# Designing a nanobody against YciM

The target is heat shock protein YciM from Gammaproteobacteria, possibly a single domain of it.

Target sequence: MAERLVKLGKEKHRGEIANFWCELALQQMAANDLDKAMALLRKGAAADRTSARVSIMMGRVWMEKGDYAKAVESLERVIDQDKELVGETLEMLQTCYQQLGKTDEWEVFSAPLRGGERRGDRRTDAGADP

Starting nanobody, numbered sequentially along the chain: QVQLVESGGGLVQAGGSLRLSCAASGSISSLKYYGWYRQAPGKQRDFLAVIFSSGNTYYADSVKGRFTISRDNAKNTAYLQMNSLKVEDTAVYYCAAWKSLSDFRVYWGQGTQVTVSS

Predicted starting complex, target first:
Amino acid sequence: MAERLVKLGKEKHRGEIANFWCELALQQMAANDLDKAMALLRKGAAADRTSARVSIMMGRVWMEKGDYAKAVESLERVIDQDKELVGETLEMLQTCYQQLGKTDEWEVFSAPLRGGERRGDRRTDAGADP
Amino acid sequence: QVQLVESGGGLVQAGGSLRLSCAASGSISSLKYYGWYRQAPGKQRDFLAVIFSSGNTYYADSVKGRFTISRDNAKNTAYLQMNSLKVEDTAVYYCAAWKSLSDFRVYWGQGTQVTVSS
């Protein structure tokens, strides 16, 4: 029991550190210093390898740099890290696939994710799959 | 060089059940995603279900509640449990797999026929 509580506290602390690096990276992105933003995001990833925010921001920076293949690599991690954020990343992934000329491959993979709904919280008739 | 082989298709009466299997072989050290699709004559291929390496699943609205995708990573096999089958479920069923999205490649099986009779 005590080991589990310490582990949970360490995980929360790592997430807070990663968020700090994300905030600094946002300042560099606003200054259009994409190399420095990426360096800060790498520190965020080292602090918390499960951070979906870090992965999304790295994907954004790669897209701004025009490296859509590396953007896809970063954004794919979000699918495993936080399923609640998958919807946000789908638009970014679609843009990356379009830029790479791989729209057909994207349609095969993404159809499941567009037809589905978040589980348990959707009340509209559009898209009945939670 | 991933090879996928579907099995478990056949003829079943409406209301019945079938379990499809998709066995992966070749360079398969880590397949991240498996999916099931189907294609009826004269129609486009339809998505049915996908399962991630995490165990997360997503379903098409037309099959939610009736079909269940699962995977056994030790056997490199995905499954589709199909319950409450209807005549309109008649199609060739295809397994798909991905190593990763950044590989930009989908691997397909050759398909297995499912026929639902009334």

Nothing here has been measured: all structures and effects on binding are a model's predictions.

## CDR3 and the target's helices

The starting design is the first incumbent, the best design so far. Its CDR3 residue F104 packs against target A69, V72, Y97, L100 and K102. Is the F104G candidate predicted to bind more tightly?

Result: No, predicted binding is far weaker, and the model cannot place the binder reliably. Glycine probably leaves this largely hydrophobic patch uncovered and loosens the loop.

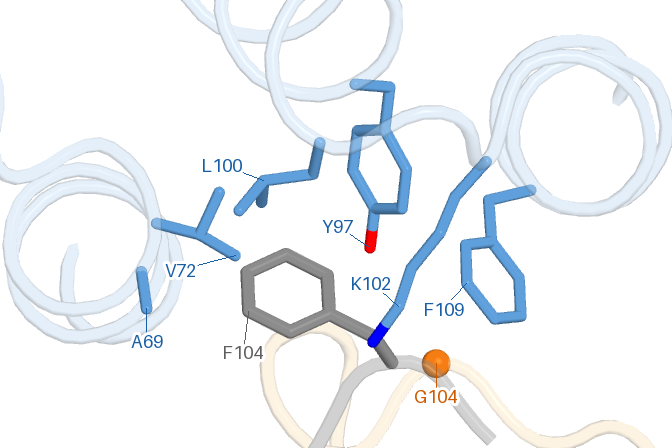
F104G beside target V72, Y97 and L100, with the old side chain gray, the new one orange and target residues blue. Dashes in these pictures mark polar contacts in a single prediction; the discussion ignores those that don't recur across predictions.

Binder Y59, in CDR2, has no steady target contact, and V106, in CDR3, grazes target V108. What happens to predicted binding with Y59D+V106F?

Result: It drops sharply, and no dependable pose emerges. The sparse original contacts explain little, and neither replacement can be singled out.

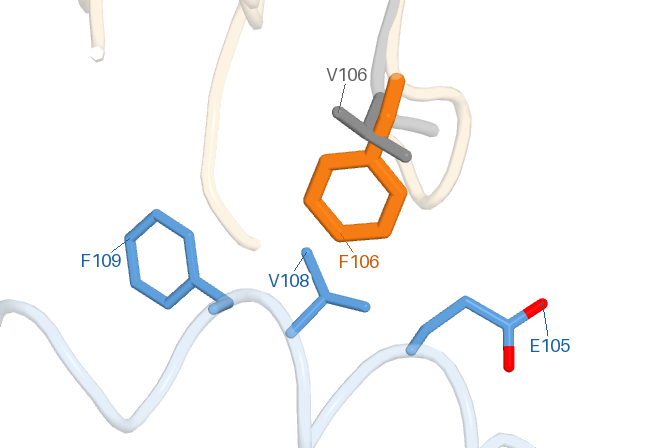
V106F near target E105, V108 and F109.

Binder K32, in CDR1, forms salt bridges with target E76 and D80, while N56, in CDR2, brushes target I79 and K83. True or false: K32S+N56D would outperform the incumbent in predicted binding.

Result: False, it is predicted to underperform badly, with an uncertain pose. Removing a positive charge and adding a negative one near an acidic patch is a plausible cause.

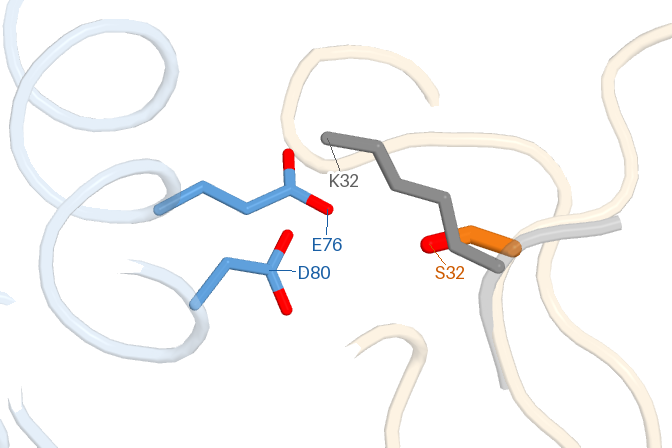
K32S overlaid on the incumbent's pose, with target E76 and D80.

Binder L101, in CDR3, packs against target E76 and F109, and its backbone hydrogen-bonds to target E76 and Y97. Does L101H reduce predicted binding?

Result: Yes, greatly, and the model finds no convincing placement. A rigid, polar ring probably suits this largely nonpolar pocket poorly.

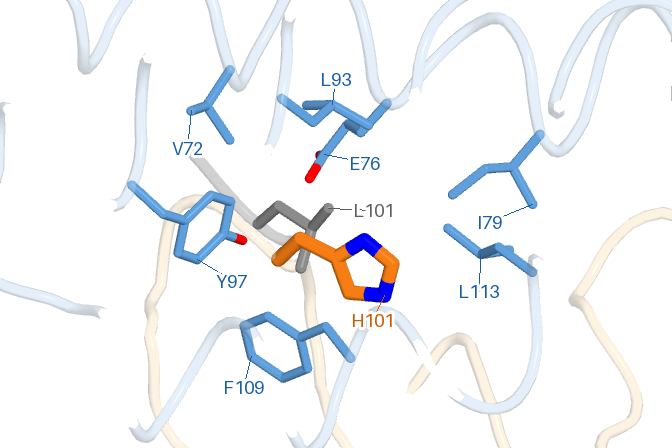
L101H among target E76, L93, Y97 and F109.

Is L101R, replacing the same leucine against target E76 and F109, a neutral change for predicted binding?

Result: No, it is predicted to be very detrimental, again without a reliable pose. Although target E76 is close, burying a charge among hydrophobic side chains likely costs more than a salt bridge could repay.

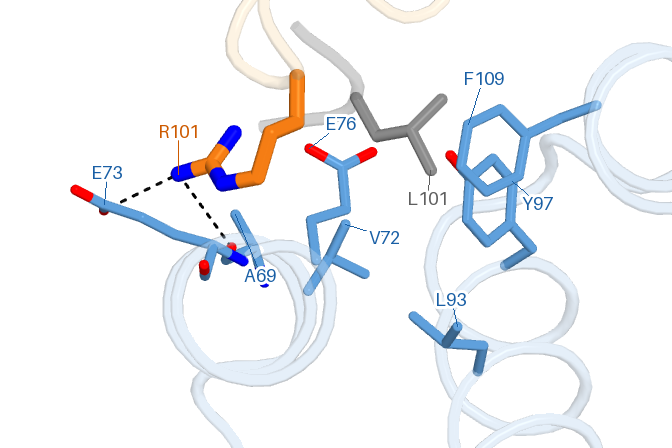
L101R among target E73, E76, Y97 and F109.

Binder K99, in CDR3, makes no lasting contact with the target. Is the K99L candidate predicted to bind more tightly than the incumbent?

Result: Yes, far more tightly in the model, and it becomes the incumbent. L99 makes no steady contact either; the pose shifts, and binder F47 loses target A111. The contacts do not explain the gain, though leucine may favor a useful loop shape.

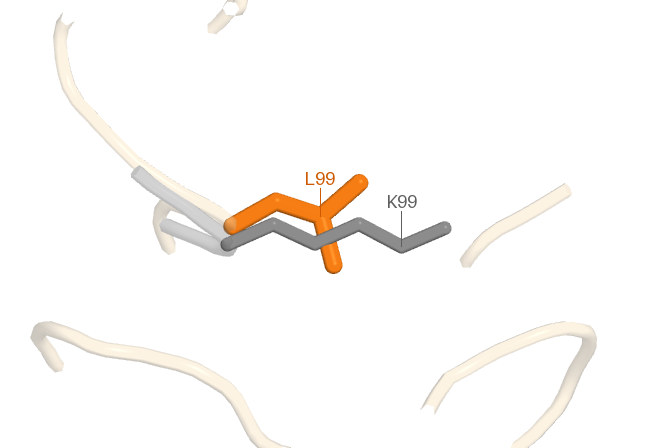
K99L, with no target residue close enough to draw.

## Across the CDR loops

In CDR2, binder S53 grazes target D80, N56 now has no steady partner, and Y58 rests on target L113. In CDR3, S100 brushes target E76. What happens to predicted binding with S53L+N56Y+Y58F+S100G?

Result: It falls steeply. In a shifted pose, L53 has no steady contact, Y56 meets target K83, and F58 and G100 keep their predecessors' partners. Binder V50 loses target P112, which may contribute, but no single cause stands out.

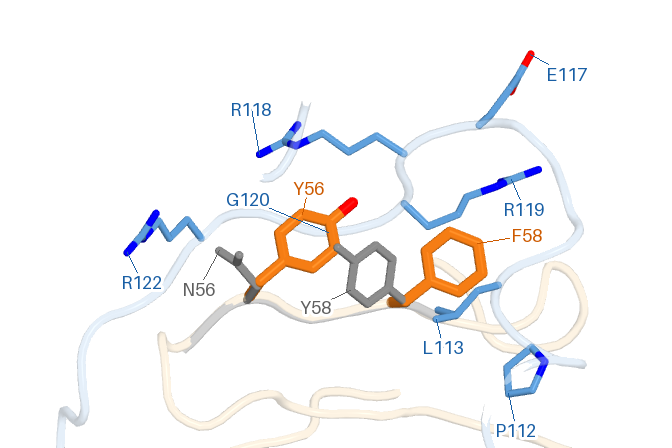
Y58F and N56Y near target P112, L113 and R118, with the incumbent overlaid on the candidate's pose.

Binder Y58 lies on target L113 and S100 skims target E76, while L101 sits against target E76 and F109 and F104 covers the patch around target V72. True or false: Y58H+S100P+L101F+F104Y would beat the incumbent in predicted binding.

Result: False, it is predicted to do far worse, and its placement is unresolved. Proline may distort CDR3, or the larger side chains may crowd their sites.

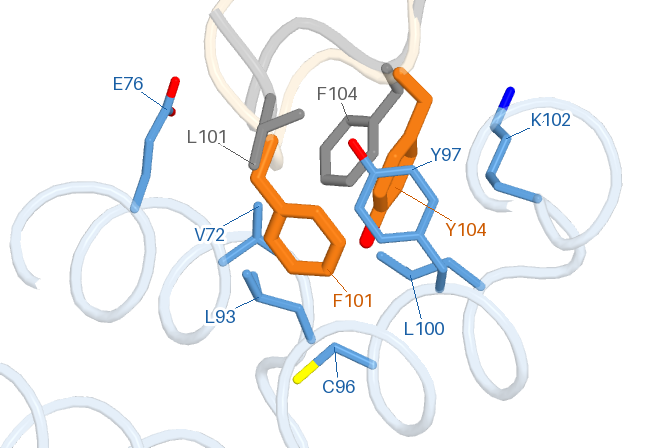
F104Y and L101F overlaid on the incumbent's pose, near target V72, L93 and Y97.

Binder T57, in CDR2, has no steady contact, while L101 packs against target E76 and F109. Does T57E+L101M reduce predicted binding?

Result: Yes, by a large margin. E57 finds no partner. M101 keeps the backbone hydrogen bonds and adds packing against target L93, Y97, W106 and L113. The pose shifts: binder F47 and V106 gain contacts, but Y33 and F52 lose target F109, and Y58 loses target L113. Those aromatic losses may outweigh the fuller pocket.

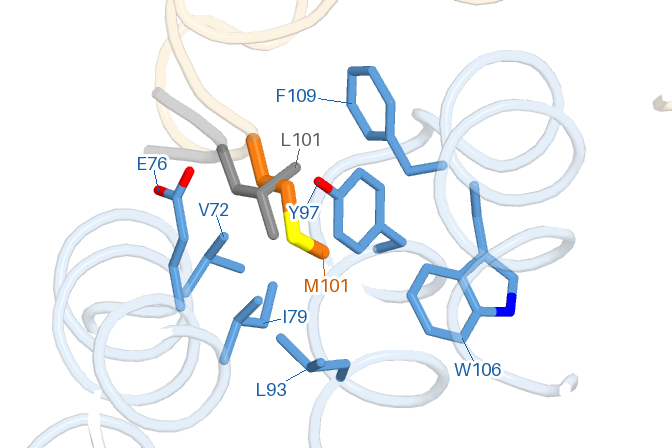
L101M among target L93, Y97, W106 and F109.

Binder Y33, in CDR1, hydrogen-bonds to target E76 and packs against it and F109. Binder V50 touches target P112, S100 grazes target E76, and F104 covers the target V72 patch. Is Y33P+V50I+S100F+F104L neutral for predicted binding?

Result: No, it is predicted to be highly detrimental, with no trustworthy pose. Losing the tyrosine's hydrogen bond and two aromatic contact surfaces is a likely, though unisolated, cause.

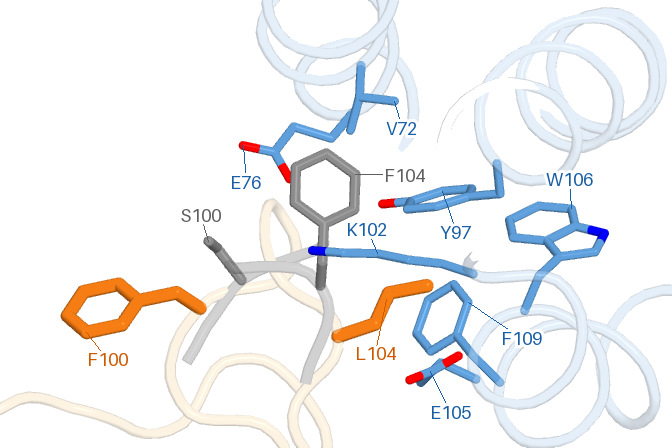
F104L and S100F near target V72, E76, Y97 and F109.

## CDR2 and the target's E117–R119 strand

Neither binder S29, in CDR1, nor T57 touches the target steadily. Is the S29F+T57E candidate predicted to bind more tightly than the incumbent?

Result: Yes, predicted binding is tighter, and both replacements carry forward. F29 has no steady contact, but in a shifted pose E57 forms a backbone-to-backbone hydrogen bond with target R118. Binder N56 and Y58 reach target E117, and F47 regains target A111. Engaging this arginine-bearing strand probably helps, although T57E also appeared in a losing candidate and cannot take sole credit.

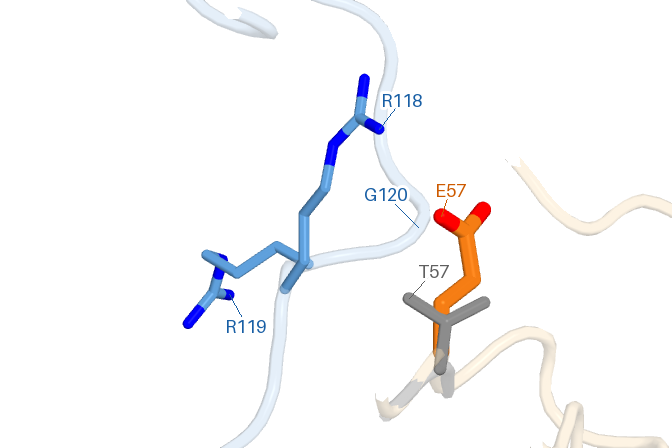
T57E near target R118, R119 and G120, with the previous design overlaid on the candidate's pose.

Binder Y59 now packs against target R118, and V106 only skims target V108. What happens to predicted binding with Y59M+V106W?

Result: It decreases. W106 packs against target E105 and V108, and binder K32 gains a salt bridge to target E76 as the pose shifts. However, M59 merely grazes target P112, and binder N56 and E57 lose their strand contacts, which likely outweighs the gains.

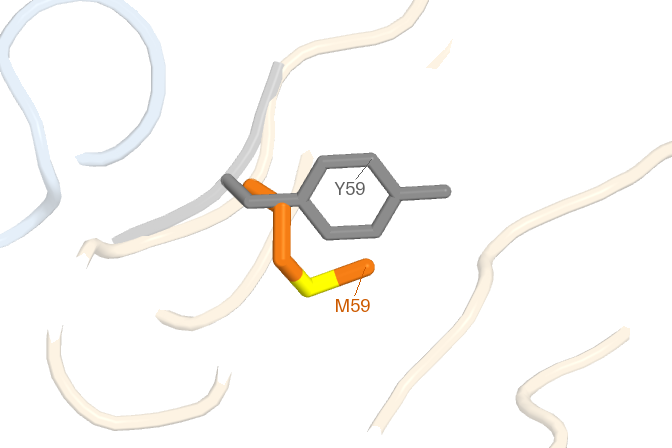
Y59M, with the incumbent overlaid on the candidate's pose and no target residue close enough to draw.

Binder Y34, in CDR1, has no steady contact. Binder F52 packs against target I79, F109 and L113, N56 against target E117, and L101 against target E76 and F109. True or false: Y34M+F52L+N56I+L101M would outperform the incumbent in predicted binding.

Result: True, it is predicted to do better and becomes the incumbent. M34 has no steady partner and L52 only brushes target I79 and D80, but I56 packs against target D80 and R118, and M101 adds target L93 and W106. With the pose shifted, binder K32 gains a salt bridge to target E76, while Y33 loses target F109 and Y59 loses target R118. Flexible methionine may fill the pocket well, though its earlier showing suggests that context matters.

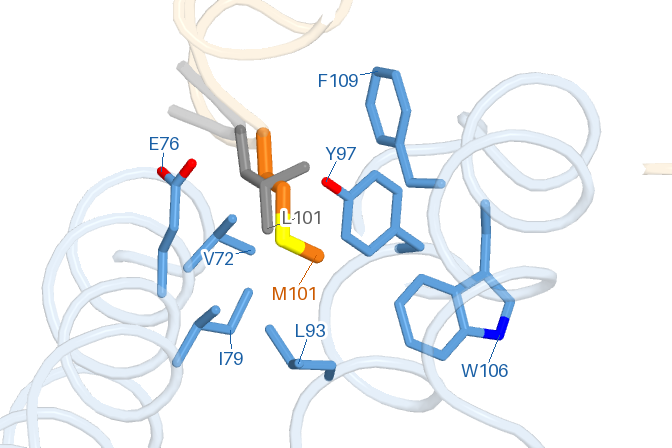
L101M with target E76, L93, W106 and F109.

Binder Y58 now packs against target P112, L113 and R118 and hydrogen-bonds to that arginine. Does Y58K reduce predicted binding?

Result: Yes, severely. The pose moves, and K58 barely reaches target P112. Lysine lacks the ring's broad packing surface, and its charge is probably unwelcome beside target R118.

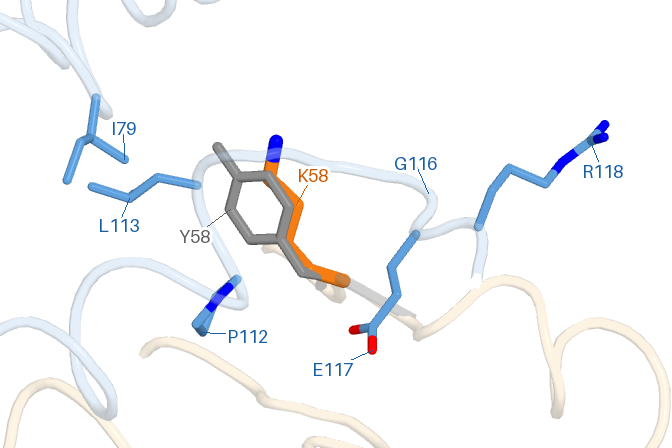
Y58K near target P112, L113 and R118.

Binder K32 pairs with target E76 and D80, V50 touches target P112, G55 skims target R119 and G120, and Y58 spans target P112, L113 and R118. Is K32Q+V50F+G55N+Y58G neutral for predicted binding?

Result: No, it is predicted to be very harmful, and the model settles on no clear pose. Giving up both the salt bridges and the tyrosine's packing probably contributes.

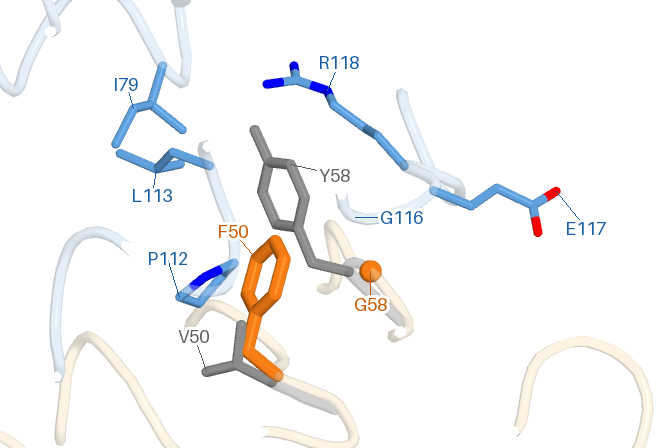
Y58G and V50F overlaid on the incumbent's pose, near target P112, L113 and R118.

Binder F29 has no steady contact, I56 packs against target D80 and R118, E57 now pairs through its backbone with target R119, and M101 reaches target L93 and W106. Is the F29S+I56D+E57T+M101A candidate predicted to bind more tightly?

Result: No, predicted binding is much weaker. In a shifted pose, S29 stays unengaged, D56 forms a salt bridge with target K83, and T57 grazes that lysine instead of holding the strand. A101 keeps the backbone hydrogen bonds but loses target L93 and W106. One new salt bridge apparently cannot offset these losses.

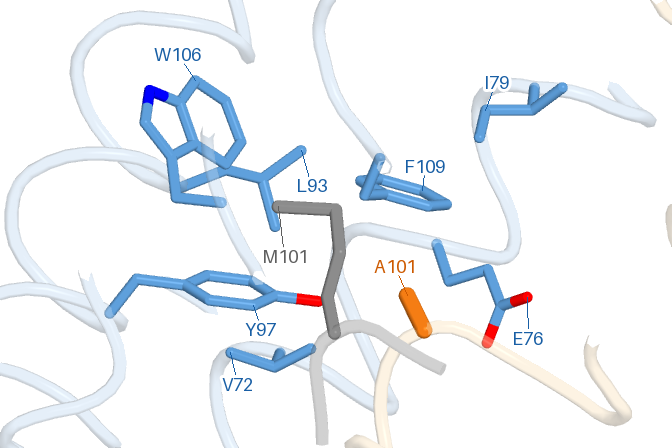
M101A among target L93, Y97, W106 and F109.

Binder G55 skims target R119 and G120, I56 and Y58 both pack against target R118, and E57 pairs with target R119. What happens to predicted binding with G55Y+I56W+E57Q+Y58N?

Result: It declines steeply, and the pose shifts. Y55 brushes target R119, W56 packs against target I79 and G116, and Q57's backbone bonds to target E117. N58 hydrogen-bonds to the backbone of target P112 and R114, which probably fails to replace the tyrosine's packing. Binder F104 also loses target V72.

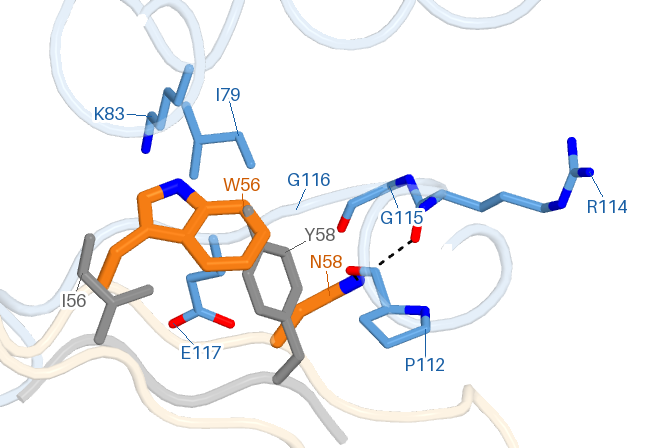
Y58N and I56W near target I79, P112, R114 and G116.

## The whole interface

The best design overall carries S29F+Y34M+F52L+N56I+T57E+K99L+L101M. It is predicted to bind far better than the start, with a confidently modelled interface.

Final sequence: QVQLVESGGGLVQAGGSLRLSCAASGSIFSLKYMGWYRQAPGKQRDFLAVILSSGIEYYADSVKGRFTISRDNAKNTAYLQMNSLKVEDTAVYYCAAWLSMSDFRVYWGQGTQVTVSS

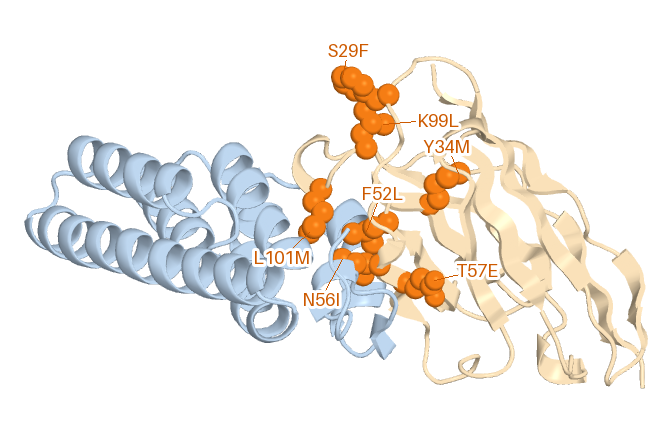
The final complex, with the target pale blue, the binder pale orange and side chains that differ from the start as orange spheres.

On the target's helices, the predictions favor hydrophobic packing. Binder F104 covers the patch around target V72 and Y97, while leucine or, in the right context, methionine at binder position 101 sits against target F109. Binder Y37, W98, V106 and W108 surround target V108, and F47 and V50 cover target P112. The acidic target residues E76 and D80 appear to want a positive charge and hydrogen-bond donors, supplied by binder K32, Y33 and S54.

Along the target's strand, the predictions favor backbone pairing, binder E57 with target R119 and Y59 with target E117, supported by packing from I56 and the ring of Y58. Away from the interface, they prefer leucine to lysine at binder position 99.

The clearest things to avoid in the binder, each predicted to be costly on its own, are glycine at 104, histidine or arginine at 101, and lysine at 58. Removing K32 or placing aspartate at 56 also looks risky, though these changes appear only alongside others.